Designing a nanobody against Pyramidobacter FlaG

The target is flagellar biosynthesis protein FlaG from Pyramidobacter: MEDNTREARVTLGTKTYLLRTALKPEQFDEIVEFSRKLFASLDPKVDQERRLVLGWMYMAYKLKQIEGKLDLLLSKYYSVGDNAPEKSERKEGAE

The starting nanobody, numbered sequentially along its chain, is: EVQLVESGGGVVQPGGSLRLSCAASGFDIEFFDLYWYRQAAGIERELIASIDVDDSTAYVKSVKGRFTISRDNSENTMYLQMNSLRAEDTGLYYCAKNKYFGLFYDEDQDRNPLYWGQGTLVTVSS

Folding the sequences together gives this model.
């Protein structure tokens, strides 16, 4: 059985974490770079564990938002009989 | 190094307008809730406007309808458009960022942001 996993390192703030991954190197590096950028935006005086939790919660929030937007987009795309133009009233998006 | 630099203050007559800028460096404003505070002589700094990571805004009663907070993530800059200025708006204006990523707050510290600029003076006088 081939082992498609490799040992990889992630440095966030002052700590380096070891993990094994099956992600392709280019995908992994992109994720790590994004995670590093996000983590580095927090004040280093905030302890490491709290910065990890904040990063997790923020990414989970954005993921749920993206899922909602995608579901709406896909619903419109696959609604052939319901794609008739509609004049929709928007809730005000400004004050 | 995290830095916030306010600009655009000055002397203006009552009823006039000013636009303040807050240029940020050392962090990306897109990840944070942002605030404008002001401080009049002899008074503690007061929060007057906020904008969150989803661009939802809030204002204190004394400025609502007259001031507009906004931001440009591509320029890493926040703004405060101040219209219909009154003498009571005179003071030092500071921008600030939340300690944590947007929509998350430290109970003890979210009212005392860690990073402030030096402020920009707004004087409303005839």
């Amino acid at each position: 059985m081939e082992d498609n996993t490799r040992e990889a390192r992630v440095t966030l703030g002052t700590k380096t974490y070891l993990l094994r991954t099956a992600l392709k190197p280019e995908q992994f590096d992109e994720i790590v770079e994004f995670s590093r950028k996000l983590f580095a935006s927090l004040d280093p005086k905030v302890d490491q564990e709290r910065r990890l939790v904040l990063g997790w919660m923020y990414m989970a929030y954005k993921l749920k938002q993206i899922e909602g937007k995608l579901d709406l987009l896909l619903s419109k795309y696959y609604s052939v009989g319901d794609n008739a133009p509609e004049k929709s009233e928007r809730k005000e998006g400004a004050e | 190094e995290v830095q916030l630099v306010e600009s655009g203050g000055g002397v203006v007559q009552p009823g006039g307008s000013l636009r303040l800028s807050c240029a940020a460096s050392g962090f990306d404003i897109e990840f944070f809730d942002l605030y404008w505070y002001r401080q009049a002589a002899g008074i503690e700094r007061e929060l007057i406007a906020s904008i969150d990571v989803d661009d939802s805004t809030a204002y204190v009663k004394s400025v609502k309808g007259r001031f507009t907070i906004s931001r440009d993530n591509s320029e890493n800059t926040m703004y405060l458009q101040m219209n219909s200025l009154r003498a009571e708006d005179t003071g030092l204006y500071y921008c600030a960022k939340n300690k944590y990523f947007g929509l998350f707050y430290d109970e003890d510290q979210d009212r005392n942001p860690l990073y402030w600029g030096q402020g920009t003076l707004v004087t409303v006088s005839s």

All structures and binding outcomes described here are computed, not measured.

The first variant makes the substitution F31Y in the binder's CDR1, where Phe31 rests against the target's Leu38 and Tyr58. Predicted binding is reduced, and the starting design remains the current lead. The variant has no reliable pose to inspect, but the added hydroxyl may be costly to bury against these largely nonpolar neighbours.

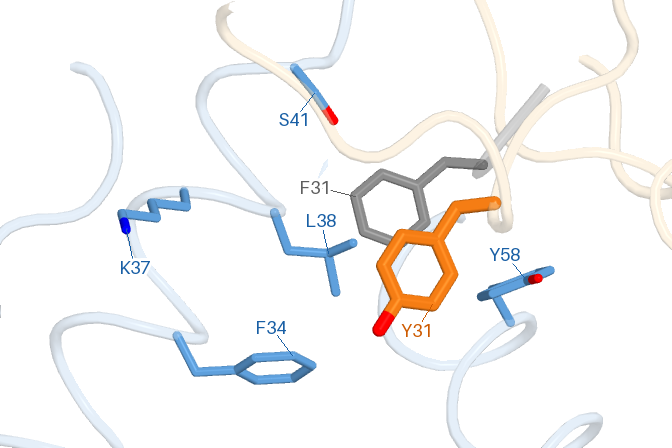
F31Y beside target Phe34, Lys37, Leu38, Ser41 and Tyr58, with the old side chain gray, the new one orange and target residues blue. The close-ups each come from a single predicted structure, whose polar contacts are dashed; a bond that most other predictions lack is treated as absent in the text.

In CDR3, L103P replaces a leucine lying against the target's Tyr61. This is predicted to improve binding, and the variant becomes the current lead. Proline keeps the Tyr61 contact and may help by restricting the loop's backbone. CDR1 also adjusts: binder Phe27 now meets target Ser41, and binder Asp28 trades its salt bridge with target Lys37 for backbone and side-chain hydrogen bonds to Ser41.

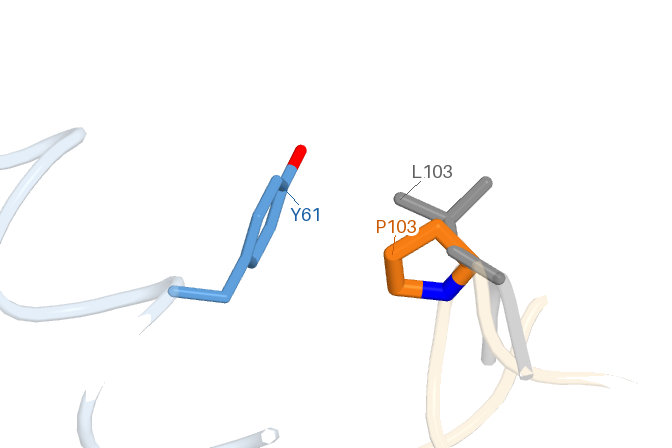
L103P next to target Tyr61.

With Pro103 in place, F31Y is tried again, the binder's Phe31 now sitting among target Phe34, Lys37, Leu38 and Tyr58. Predicted affinity is much lower, and the complex cannot be modelled with confidence. Losses in both backgrounds suggest that this patch disfavors a polar tip on the ring.

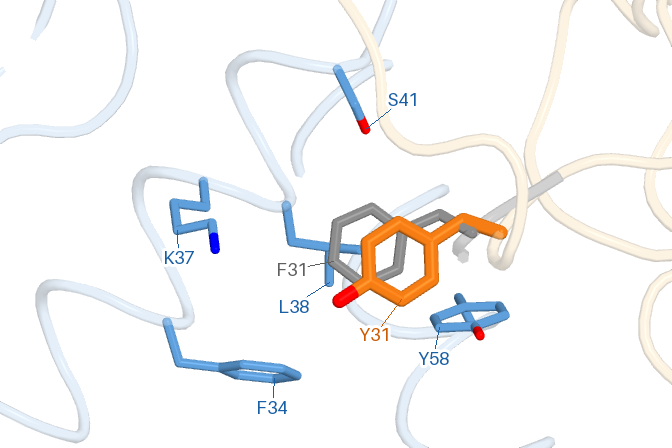
F31Y among target Phe34, Lys37, Leu38, Ser41 and Tyr58.

F101W enlarges a CDR3 phenylalanine that contacts target Leu38, Leu42, Leu54, Gly55 and Tyr58. The substitution is predicted to impair binding severely. No dependable pose emerges, but a reasonable inference is that the indole is too bulky for this leucine-lined site.

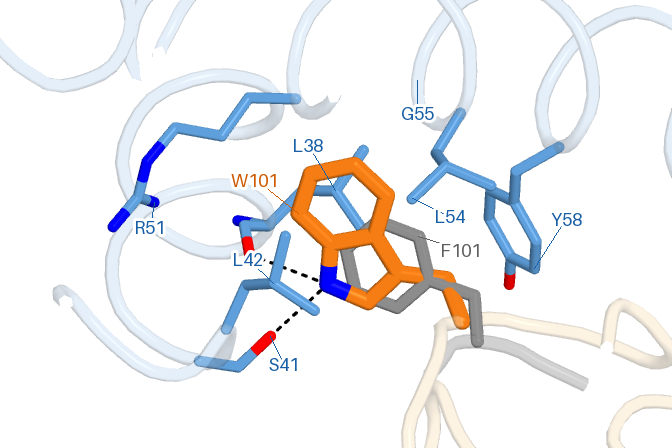
F101W with target residues including Leu38, Leu42, Leu54, Gly55 and Tyr58.

D28K reverses the charge of the binder's Asp28, which lies against target Lys37 and hydrogen bonds to Ser41. Predicted binding is greatly reduced, with no convincing placement of the nanobody. Lysine could be repelled by Lys37, and it cannot accept a side-chain hydrogen bond as aspartate does.

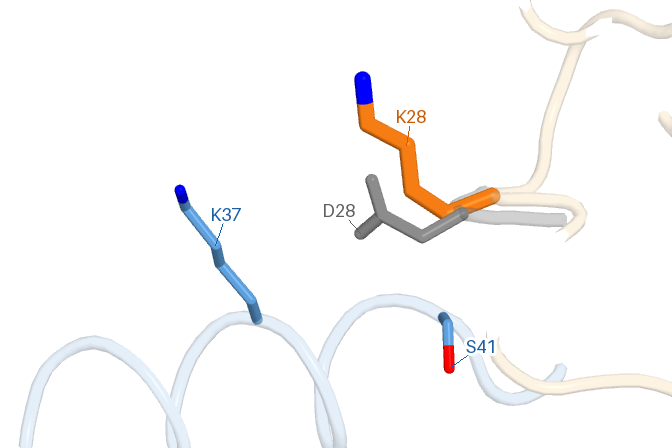
D28K near target Lys37 and Ser41.

D28N turns the same aspartate, with its contacts to target Lys37 and Ser41, into a neutral amide of similar size. This too is predicted to diminish binding sharply, and the pose is uncertain. Repulsion cannot explain an asparagine's effect, so the current lead may depend on the carboxylate's own interactions.

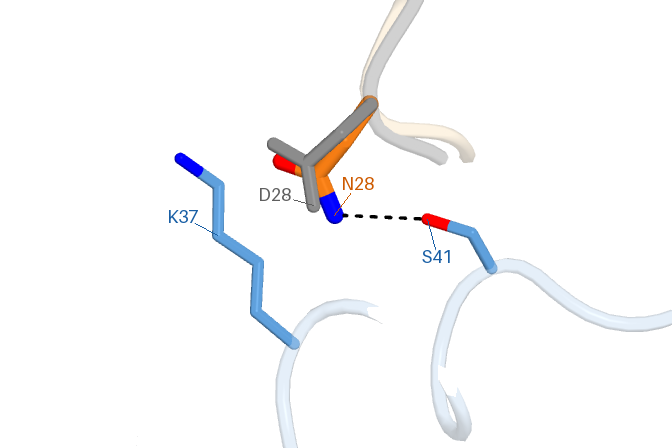
D28N near target Lys37 and Ser41.

F31I puts a branched aliphatic side chain where the binder's ring meets target Phe34, Lys37, Leu38 and Tyr58. Predicted affinity is far lower, and no trustworthy pose results. Hydrophobicity alone appears insufficient here; the reach and flat face of phenylalanine probably matter as well.

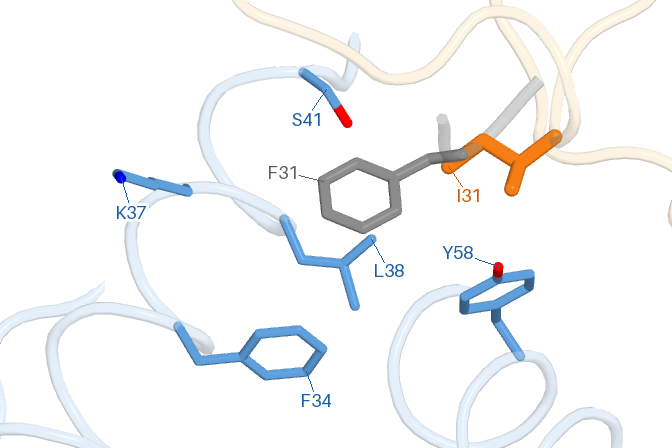
F31I among target Phe34, Lys37, Leu38, Ser41 and Tyr58.

F27E introduces an acid in place of the CDR1 phenylalanine that touches target Ser41. It is predicted to impair binding. Glu27 still reaches Ser41, and binder Phe31 now does too, but binder Asp28 loses its side-chain hydrogen bond to that serine. The original ring may help hold CDR1 in shape.

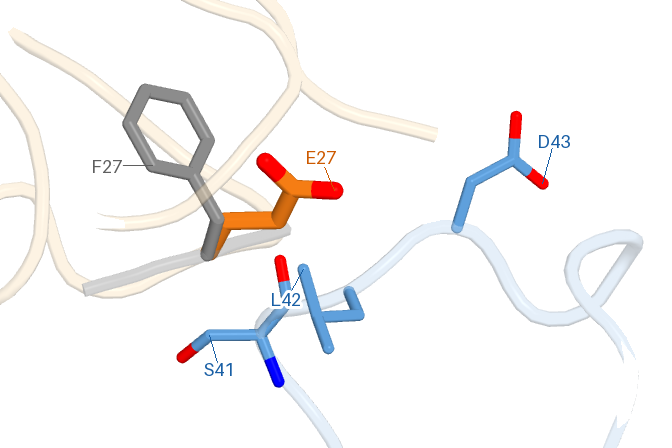
F27E alongside target Ser41, Leu42 and Asp43.

F101P exchanges the CDR3 ring that contacts target Leu38, Leu42, Leu54, Gly55 and Tyr58 for proline. Predicted binding is improved, so the current lead now carries both Pro101 and Pro103. The new proline touches only Leu42 and Tyr58. Elsewhere, binder Asp54 gains a contact with target Gln65, while binder Tyr115 loses its hydrogen bond to target Asp43. Since position 101 covers less of the target, the benefit plausibly comes from loop shape or rigidity.

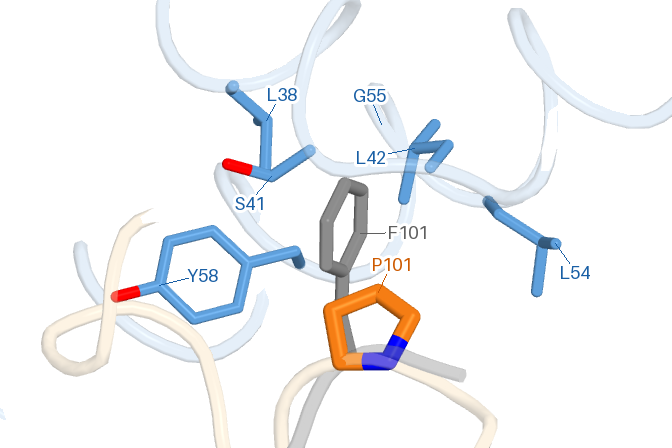
F101P with target Leu38, Ser41, Leu42, Leu54, Gly55 and Tyr58.

Y115L changes a tyrosine at the end of CDR3 that now only grazes target Asp43. Predicted affinity is lower. The leucine finds no lasting partner and the nanobody shifts, bringing its Tyr100 onto target Asp43 and its Pro101 onto Ser41. In exchange, binder Phe27 leaves Ser41, binder Asp28 loses its backbone hydrogen bond there, and binder Glu30 loses a salt bridge with target Lys37. Tyr115 may therefore support the binding orientation indirectly.

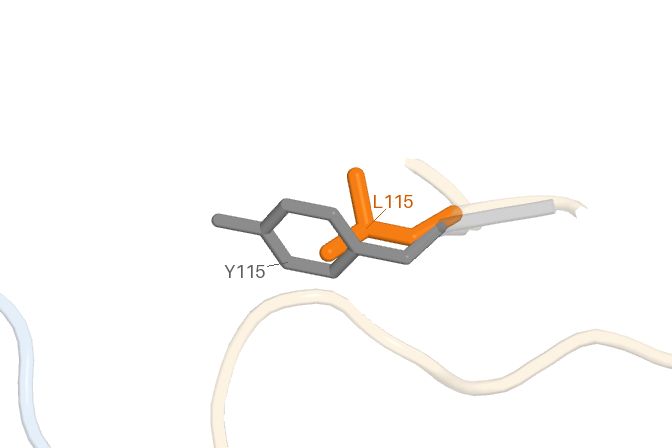
Y115L, with the old binder laid onto the new pose and no target residue near enough to draw.

P103S replaces the binder proline resting on target Tyr61 with a small polar residue. This is predicted to diminish binding. Serine makes no consistent contact with the target, and it probably gives up backbone restraint along with the packing.

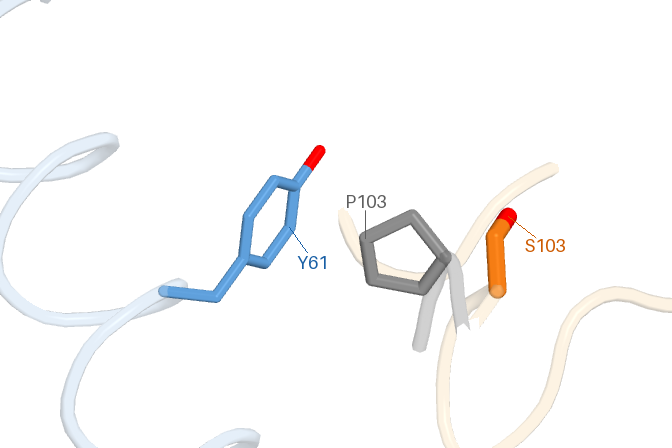
P103S next to target Tyr61.

P103L restores the original leucine at that same contact with target Tyr61, this time alongside binder Pro101. Predicted binding is sharply reduced. Leucine still touches Tyr61, but the pose moves: binder Tyr100 and Asp106 reach target Asp43 and Val46, while CDR1 loses contacts with target Ser41 and its salt bridge to Lys37. Touching Tyr61 is apparently not enough, which points to a conformational role for Pro103.

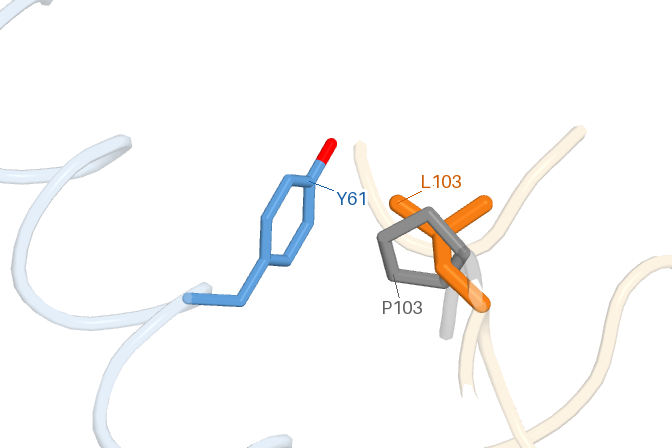
P103L next to target Tyr61.

D28S shortens the binder's Asp28, which in the current lead lies against target Lys37 and makes a backbone hydrogen bond with Ser41. Predicted binding is essentially unchanged, and Asp28 stays. Serine preserves both interactions, so the carboxylate seems dispensable in this background. Lysine and asparagine were tested before Pro101 arrived, when the aspartate's side chain also bonded to Ser41, which may account for the difference.

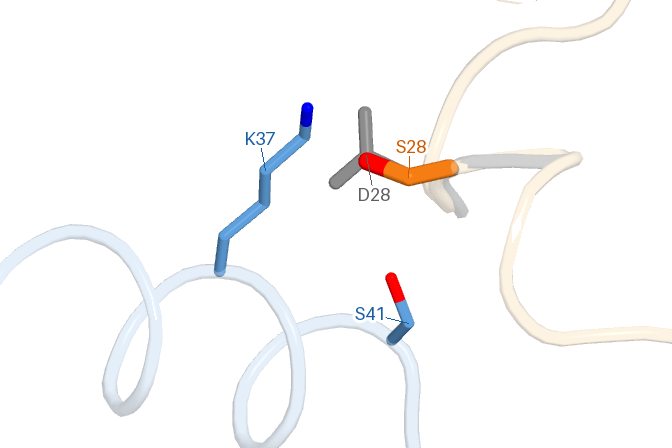
D28S near target Lys37 and Ser41.

G102I adds a side chain between the two CDR3 prolines, where glycine just brushes target Tyr58. Predicted affinity is much lower. Isoleucine does reach target Met57 and Tyr58, but the binder is displaced: its Phe27 leaves Ser41, its Val53 leaves Tyr58, and its Asp54 loses a hydrogen bond to target Tyr61. Glycine likely permits a close approach or a backbone turn that isoleucine cannot match.

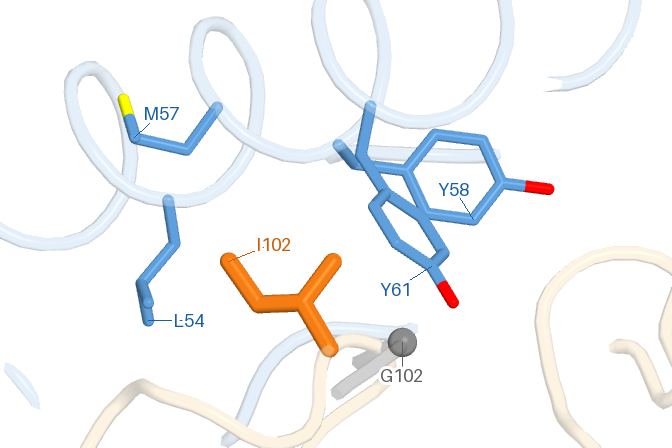
G102I facing target Leu54, Met57, Tyr58 and Tyr61.

The next variant combines D28Y, A58Y, Y100G and D108G. On the binder, Asp28 contacts target Lys37 and Ser41, Tyr100 in CDR3 lies against target Leu54, and neither Ala58 in CDR2 nor Asp108 in CDR3 has a stable target contact. Together the substitutions are predicted to boost binding, and all four enter the current lead. Tyr28 keeps the Lys37 packing and the backbone hydrogen bond to Ser41, while the other three new residues make no persistent contact. Binder Pro101 now reaches Leu54, and binder Asp106 meets target Val46. The glycines may let CDR3 settle more closely, but no single substitution can be given the credit.

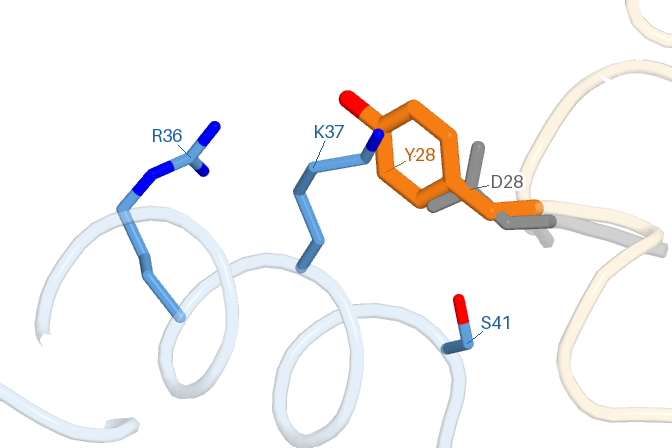
D28Y beside target Arg36, Lys37 and Ser41.

S56D places a negative charge on a CDR2 serine that has no regular partner on the target. Predicted affinity is about the same, and the substitution is not kept. Aspartate forms no steady contact either, which probably explains the indifference.

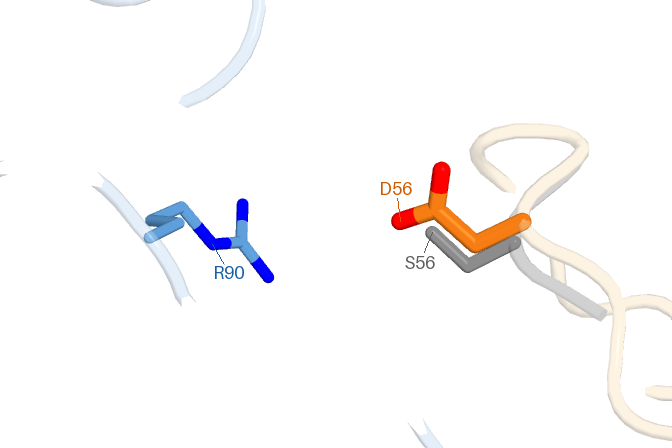
S56D shown with target Arg90.

N98S trims a CDR3 asparagine that likewise lacks a sustained target contact. Predicted binding is effectively unchanged, so the current lead retains Asn98. Serine gains no partner, and the loop does not appear to need the amide.

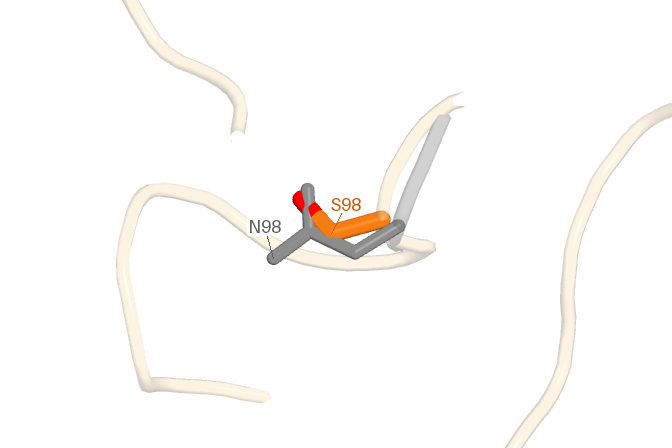
N98S, with the old binder superposed on the new pose and no target residue close enough to show.

D54P alters a CDR2 aspartate that hydrogen bonds to target Tyr61, forms a salt bridge with Lys62 and touches Gln65. The substitution is predicted to impair binding. Proline only skims target Tyr61, Gln65 and Lys69, and neighbouring binder Val53 loses its backbone hydrogen bond to Lys62. The likely cost is the loss of this polar network, which proline has no means to replace.

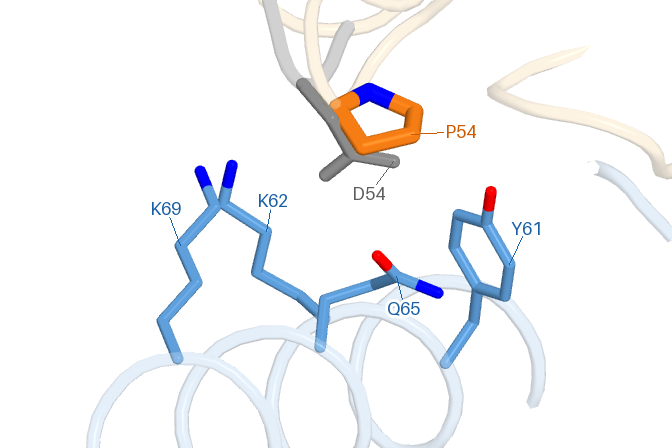
D54P opposite target Tyr61, Lys62, Gln65 and Lys69.

Another variant changes four binder phenylalanines through F27M, F31S, F32P and F104Y. Phe27 and Phe32 touch target Ser41, Phe31 sits among target Phe34, Lys37, Leu38 and Tyr58, and Phe104 in CDR3 covers target Met57, Tyr58 and Tyr61. Predicted binding is greatly reduced, and no reliable pose is found. Removing so much aromatic surface from CDR1 is a plausible cause, consistent with the earlier substitutions of Phe31, though the four effects cannot be separated.

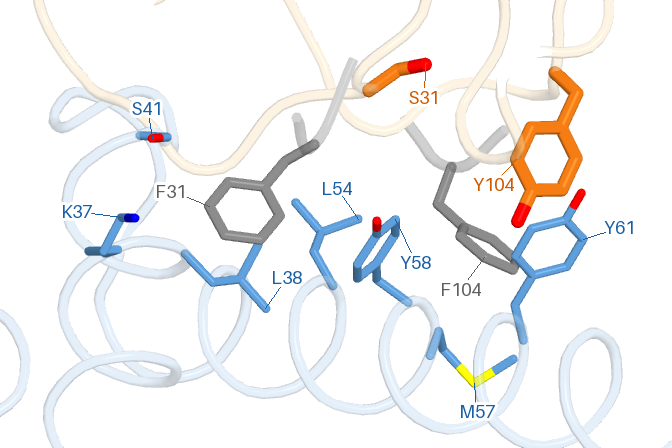
F31S and F104Y, laid onto the earlier design's pose, with target Lys37, Leu38, Ser41, Leu54, Met57, Tyr58 and Tyr61.

The best design overall carries D28Y, A58Y, Y100G, F101P, L103P and D108G. Its predicted affinity is much higher than that of the starting nanobody, and its interface is modelled with moderate confidence.

Its sequence is: EVQLVESGGGVVQPGGSLRLSCAASGFYIEFFDLYWYRQAAGIERELIASIDVDDSTYYVKSVKGRFTISRDNSENTMYLQMNSLRAEDTGLYYCAKNKGPGPFYDEGQDRNPLYWGQGTLVTVSS

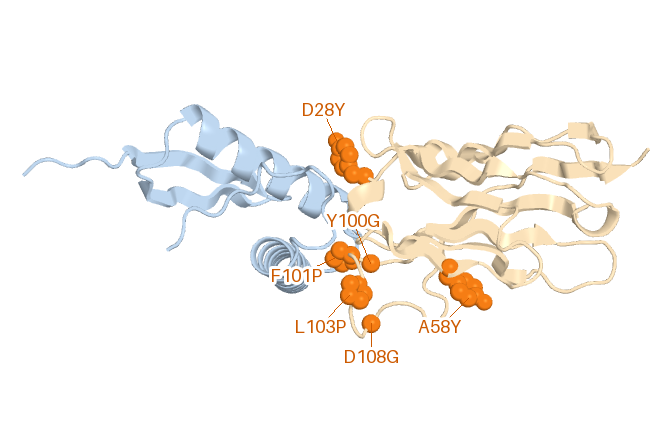
The whole final complex, with the target pale blue, the binder pale orange and side chains that differ from the start as orange spheres.

The predictions favor a binder that covers FlaG's helical, largely nonpolar surface around Leu38, Leu54 and Tyr58 with aromatic rings and a compact CDR3. On the binder, position 31 prefers phenylalanine to tyrosine or isoleucine, and position 27 prefers it to glutamate. Phe32 and Phe104 also line the interface, although neither was changed alone. CDR3 does best with Pro101 against the target's leucines, glycine at 102 and Pro103 on target Tyr61, with binder Tyr115 retained despite its scant contact.

Around that core, the favored design pairs binder Asp54 with target Tyr61 and Lys62, and has modelled salt bridges from binder Glu30 to target Lys37 and from binder Asp106 to target Arg50. Binder position 28 supplies a backbone hydrogen bond to target Ser41, which aspartate, serine and tyrosine can all maintain once both prolines are present. The predictions argue against lysine or asparagine there, at least alongside Phe101, and against tryptophan at 101, isoleucine at 102 and proline at 54. They also disfavor new CDR3 contacts that come at the price of drawing CDR1 away from the target's Lys37 and Ser41.